# Nanobody mutations against a DUF3224 domain-containing protein

The target was a DUF3224 domain-containing protein from Candidatus Nitrosocosmicus arcticus.

Target sequence: MVLGDLAFEETGKFAGIRALPDGKVEATYQGTGKLFGTDYSSIYTGVATPHGGTLIAEFHGICTTKDGGSIGVWAHGRGRPTGSGLKASWRGGVIWQASSPKFARLNSVPGVWEFDVDEGGNFHLKVWEWK

Starting nanobody, numbered sequentially along the chain: DVQLVESGGGSVQAGGSLRLSCAASGKTPRDYVMGWFRQAPGKEREGVAAGAFRFGVAYYADSVKGRFTVSLDNAENTVYLQMNSLKPEDTALYYCAAGETFWFPWITPENYDYWGQGTQVTVSS

Co-folded model of the target and the binder:
Amino acid sequence: MVLGDLAFEETGKFAGIRALPDGKVEATYQGTGKLFGTDYSSIYTGVATPHGGTLIAEFHGICTTKDGGSIGVWAHGRGRPTGSGLKASWRGGVIWQASSPKFARLNSVPGVWEFDVDEGGNFHLKVWEWK
Amino acid sequence: DVQLVESGGGSVQAGGSLRLSCAASGKTPRDYVMGWFRQAPGKEREGVAAGAFRFGVAYYADSVKGRFTVSLDNAENTVYLQMNSLKPEDTALYYCAAGETFWFPWITPENYDYWGQGTQVTVSS
């Protein structure tokens, strides 16, 4: 068995984009969700690099749980535009740095994620542990 | 789909100013990356400026930074290119364009799906 539990389920919105040199696009976004049933909020910064007809993504962020813990996020993936505007589909992997014992299990395994964005920058993120 | 019509071109002496307009019909410019391109005789079409107005950001080619400004009048569905401190090398046919996705380079013409017919700008020394 390769995949474990659904750990994060999150919705949110792109807050801004800007063009960088060499055709890269930087994006900021933020969301809210549940981590193993605990509410959290998140902020992210990422860079999409065009590569042929697809995109390479690298992003990092911080999730802050309702009980005050923090989880650092460092992720890479691939994306493809699937329509107009910000509409795109992204898949990839993630590693975490959780500060609290409640979520320390995340420090031992990587995760895999699905990230889907609509035309206006509303997104849905699912992340599974890769045990 | 969006239809784009440019206007405001003309002749001006070096150091002068012009404002180009790009009237959009169909869909609103806020849903696109809106780009301005130019083509001088014997040269390839080049990106000049672009705006992602949903996010309030713009990108400019190095050759026009500080001199050109792109903006949107959302009520009139019209994109503007304000061109100041014009130089003879700015002489070209100027095109407005709309690109469907925000994810690819904004001054690359191949990433744009809808184009206007162009308006001529001539800058004399």

All structures and binding changes came from a prediction model, and none was measured.

1. F104G, in the binder's CDR3, scored far above the starting design and became the running best. The phenyl ring had rested against target P50, G53, L55 and P81, whereas glycine only grazed target G23 and V25, and binder W103 lost its contact with target A88. Reduced packing did not explain the gain, though the bulky ring may have been an awkward fit for the loop.

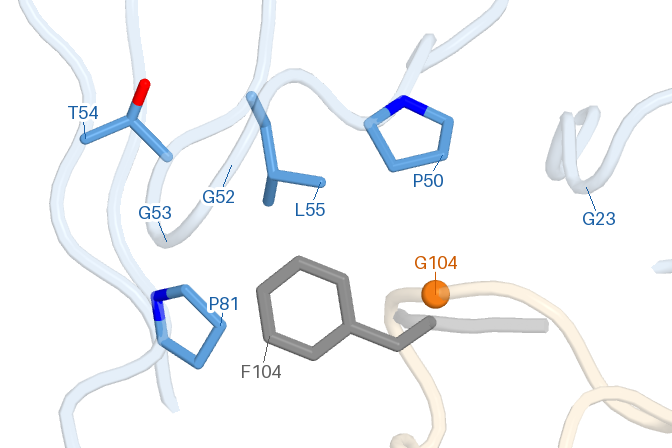
Binder mutation F104G, with the old side chain in gray, the new residue in orange and target residues including G23, P50, L55 and P81 in blue. In every panel, a dashed line is a polar contact in that particular model; the discussion ignores those that don't recur across predictions.

2. W103Y, in CDR3, was predicted to diminish binding sharply relative to the running best. Tryptophan had lain in a hydrophobic pocket formed by target F14, V25, A48, L55, L86 and W90, with a hydrogen bond to the L86 backbone. The tyrosine mutant could not be placed reliably on the target. Its smaller ring and polar tip probably could not reproduce the indole's combination of broad packing and a well-positioned hydrogen bond.

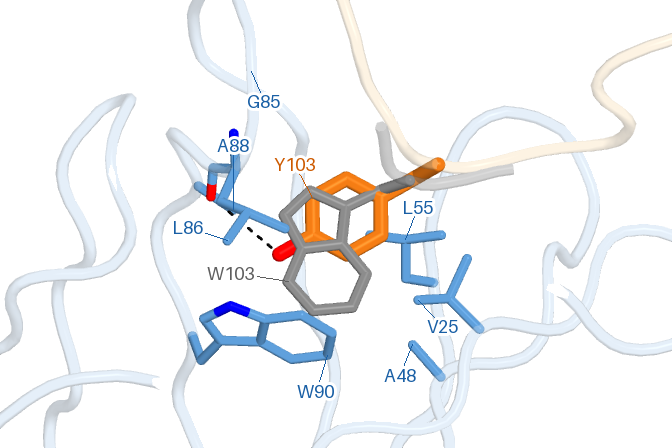
Binder W103Y among target V25, A48, L55, L86 and W90.

3. E100T, in CDR3, ranked lower than the running best. Glutamate had made a hydrogen bond to S84, in a target loop, and a main-chain hydrogen bond with neighboring G85. Threonine kept only the latter. Its shorter side chain may have been unable to reach S84, and it supplied no replacement contact.

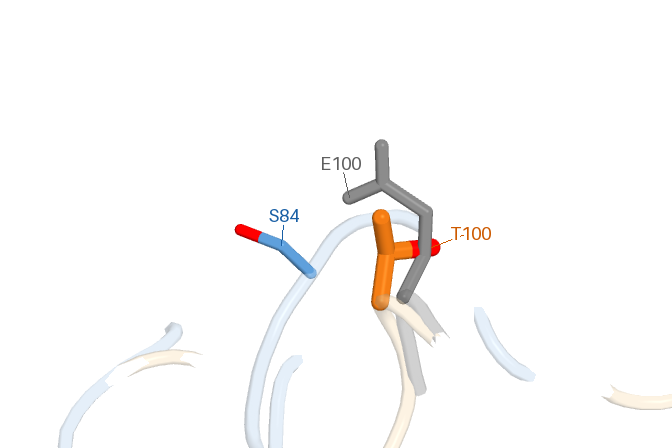
Binder E100T beside target S84.

4. E100T and W103L together scored far below the running best. The model found no dependable binding arrangement, leaving in doubt both the link to target S84 and the filling of the pocket. Leucine is hydrophobic, but it is much smaller than tryptophan and has no side-chain hydrogen-bond donor. Since E100T alone had cost less, W103L probably added to the damage.

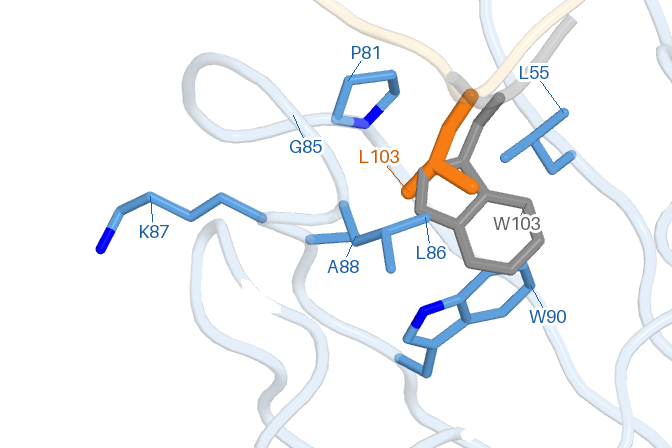
Binder W103L with target L55, P81, L86, A88 and W90.

5. E100Y was predicted to be strongly deleterious compared with the running best. Tyrosine preserved the backbone bond with target G85 and leaned against S84, to which glutamate had hydrogen-bonded. This modest change in contacts did not account for so large a drop, although a rigid aromatic ring may have been poorly suited to that small, polar loop residue.

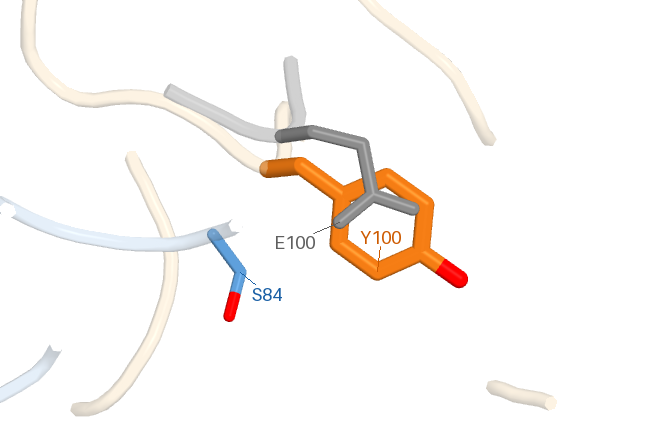
Binder E100Y next to target S84.

6. With F102D, in CDR3, predicted binding was much weaker than for the running best. Phenylalanine had packed against target I17, G85 and L86 while its backbone hydrogen-bonded with that of G85. The mutant's position on the target was uncertain. Aspartate would have put a charge beside two aliphatic side chains, a likely penalty on top of losing the ring.

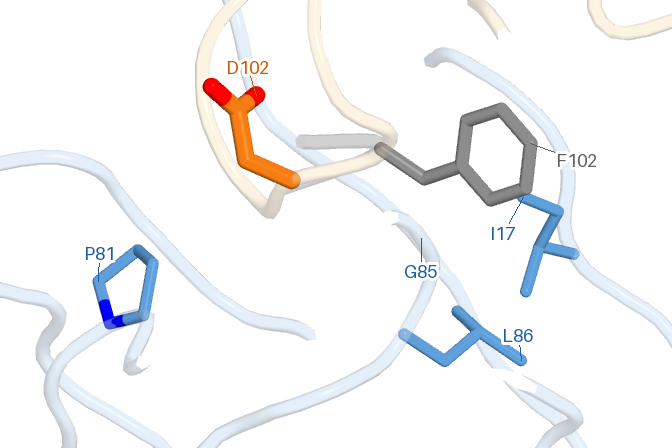
Binder F102D, overlaid on the earlier design's pose, with target I17, P81, G85 and L86.

7. E100H combined with W103Y ranked far lower than the running best. The original residues had engaged target S84 and G85 and the hydrophobic pocket, but no trustworthy complex emerged for their replacements. W103Y had behaved similarly alone, so this mutant revealed little about histidine at binder position 100.

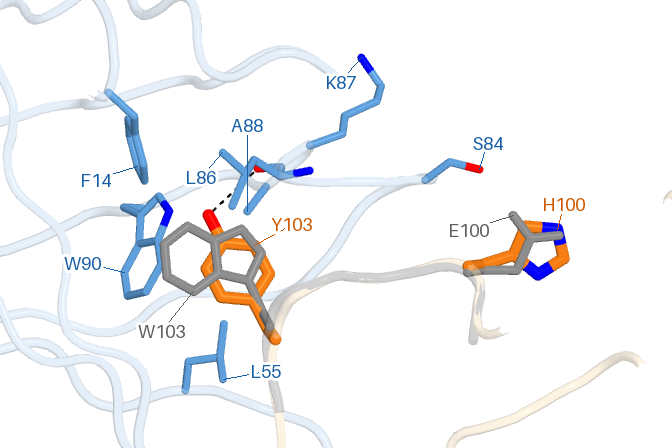
Binder W103Y and E100H with target F14, L55, S84, L86 and W90.

8. T101A, in CDR3, scored far below the running best. Threonine had only brushed target P81, G83 and G85, yet the alanine mutant could not be docked with confidence. Such light contacts did not explain the loss. The hydroxyl or branched shape of threonine may have helped hold CDR3 in its binding conformation.

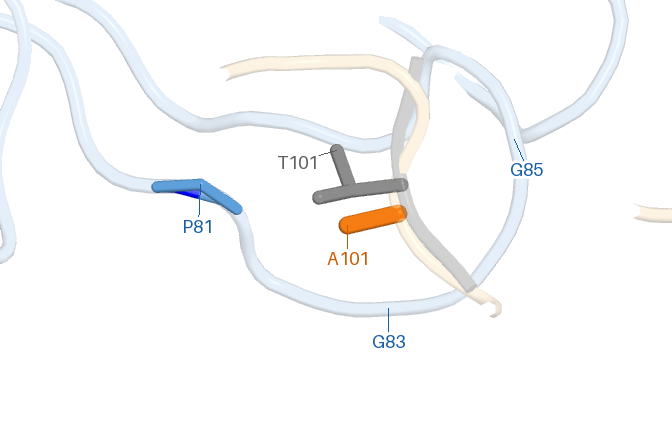
Binder T101A near target P81, G83 and G85.

9. F102V paired with G104E was predicted to diminish binding greatly from the running best. The binding mode was left unresolved. Valine removed the ring that had covered target I17 and L86, while glutamate introduced a charge where glycine had sat near target G23 and V25. Either could have clashed with the needs of this largely nonpolar surface, and neither was tested alone.

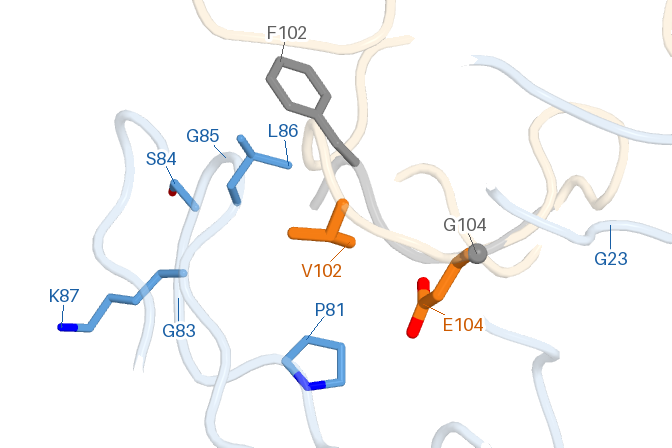
Binder F102V and G104E, superimposed on the earlier design's pose, with target G23, P81, G85 and L86.

10. W106I, in CDR3, ranked far lower than the running best. Tryptophan had lain across I17 and A19 on a target strand, and with isoleucine the model settled on no convincing placement. Hydrophobicity alone was apparently insufficient, perhaps because a compact, branched side chain could not span both residues as the flat indole had.

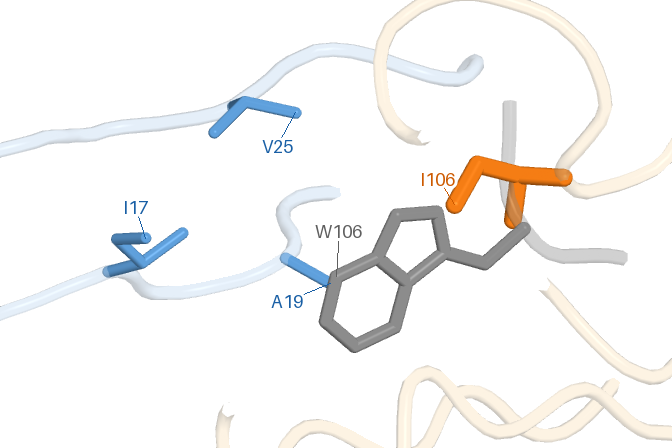
Binder W106I with target I17, A19 and V25.

11. E100K and I107L, both in CDR3, were together predicted to boost binding, and the pair joined F104G in the running best. Lysine traded the hydrogen bond to target S84 for packing against it and retained the backbone bond with G85. Elsewhere, binder Y59 gained contact with target L20, and binder W106 with target R18. Neither isoleucine nor leucine at binder position 107 touched the target consistently. Tyrosine at 100 had made the same contacts as lysine and fared badly, so those contacts alone were not the explanation. Lysine's flexibility or charge, or reshaping of the loop by leucine, could have contributed, but the two mutations were never separated.

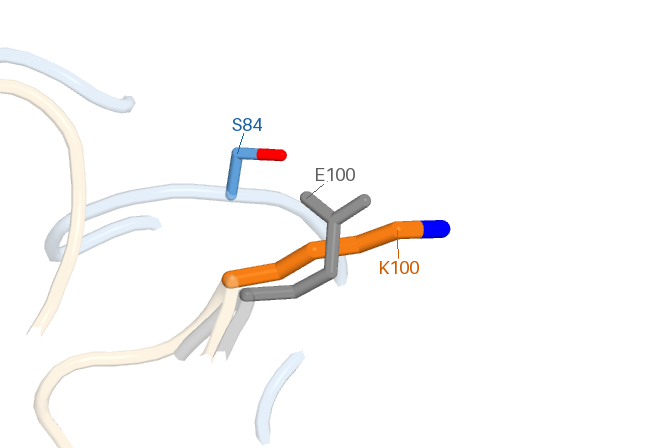
Binder E100K alongside target S84.

12. Y59L, in CDR2, gave much weaker predicted binding than the new running best. Tyrosine had reached both A19 and L20 on the target strand, whereas leucine reached only A19. Binder W106 also lost its contact with target R18. The longer aromatic side chain may therefore have both covered the strand and helped seat CDR3 against it.

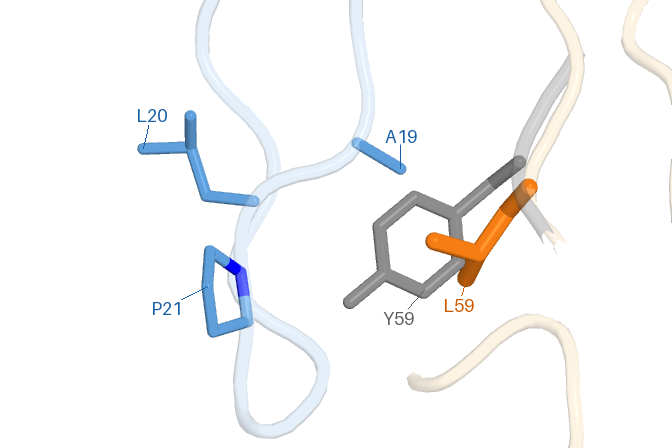
Binder Y59L with target A19, L20 and P21.

13. Y59F together with F102Y was predicted to be highly deleterious relative to the running best. Both rings kept their contacts, F59 with target A19 and L20, and Y102 with target I17, G85 and L86. The losses appeared elsewhere: binder R54 gave up a hydrogen bond to the target E119 backbone, and binder F55 and K100 no longer packed against target G16 and S84, respectively. Removing one hydroxyl and adding another may have shifted the whole binder, though neither mutation could be singled out.

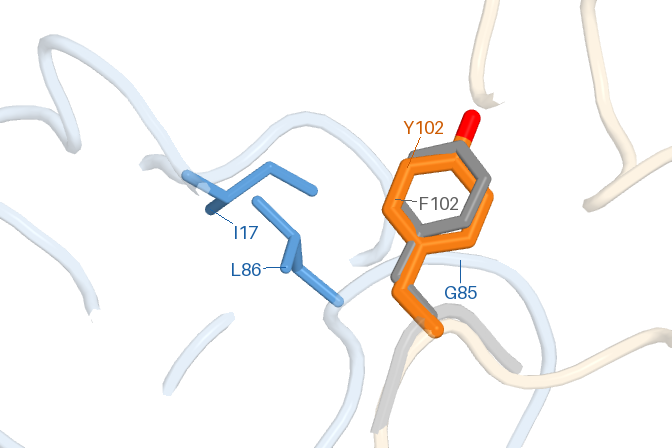
Binder F102Y with target I17, G85 and L86.

14. G104L scored above the running best and was carried forward. Glycine had only skimmed target G23, V25 and L55, while leucine settled against target P81. Binder W103 regained target A88, and binder V57 picked up a contact with target R18. Given the earlier result with phenylalanine, this position seemed to suit a moderately sized aliphatic group that added packing without disturbing the neighboring tryptophan.

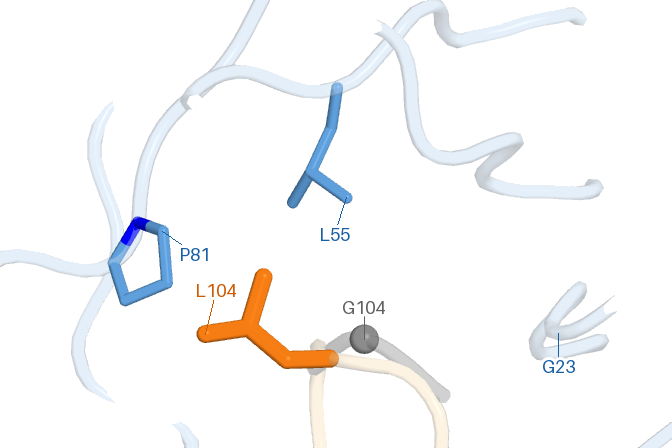
Binder G104L with target G23, L55 and P81.

15. R54L, in CDR2, ranked lower than the running best. Arginine had hydrogen-bonded to the backbone of target E119 and G120 and packed against G120, whereas leucine made no lasting contact. These interactions with the target loop apparently outweighed any repulsion between arginine and the nearby target K13.

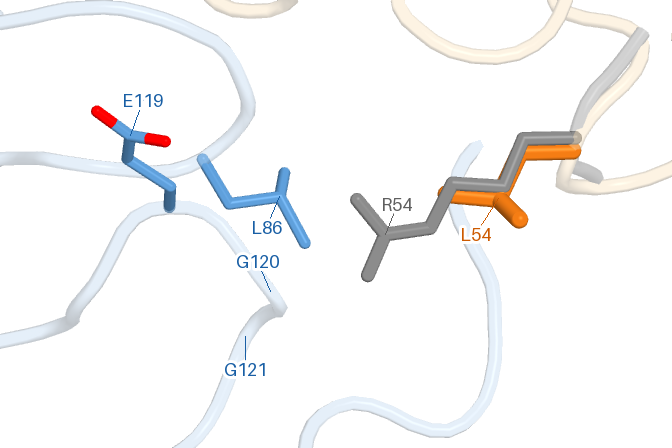
Binder R54L near target L86, E119, G120 and G121.

The best design overall was mutant 14, which differed from the start by E100K, F104L and I107L. It ranked far higher than the starting nanobody, and its interface was predicted with confidence.

Final sequence: DVQLVESGGGSVQAGGSLRLSCAASGKTPRDYVMGWFRQAPGKEREGVAAGAFRFGVAYYADSVKGRFTVSLDNAENTVYLQMNSLKPEDTALYYCAAGKTFWLPWLTPENYDYWGQGTQVTVSS

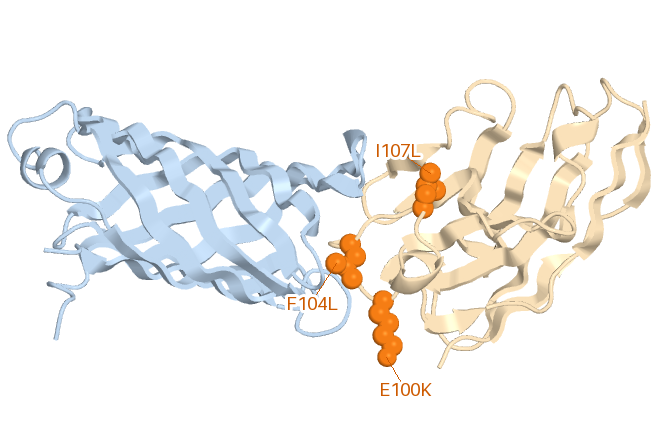
The whole final complex, with the target in pale blue, the binder in pale orange and side chains that differ from the start as orange spheres.

Overall, the predictions favored a hydrophobic CDR3 built around binder W103, which filled the pocket lined by target F14, V25, A27, A48, L55, L86, A88 and W90 and hydrogen-bonded to the L86 backbone. They also favored aromatic side chains along the target strand from G16 to L20, supplied by binder F102, W106, Y59 and the unvaried F55. At the target loops, the preferred binder kept main-chain bonds from positions 100 and 102 to target G85, threonine at 101 and leucine at 104 against target P81, and arginine at 54 for the backbone of target E119 and G120. Lysine at binder position 100 was favored in combination with leucine at 107.

The binder changes disfavored by the predictions were smaller side chains at 103, aliphatic replacements at 54, 59 or 106, aspartate at 102, alanine at 101, threonine or tyrosine at 100, and a return to phenylalanine at 104. Even the conservative pair Y59F and F102Y scored poorly, so keeping a residue's own contacts did not guarantee that the rest of the modelled interface would hold.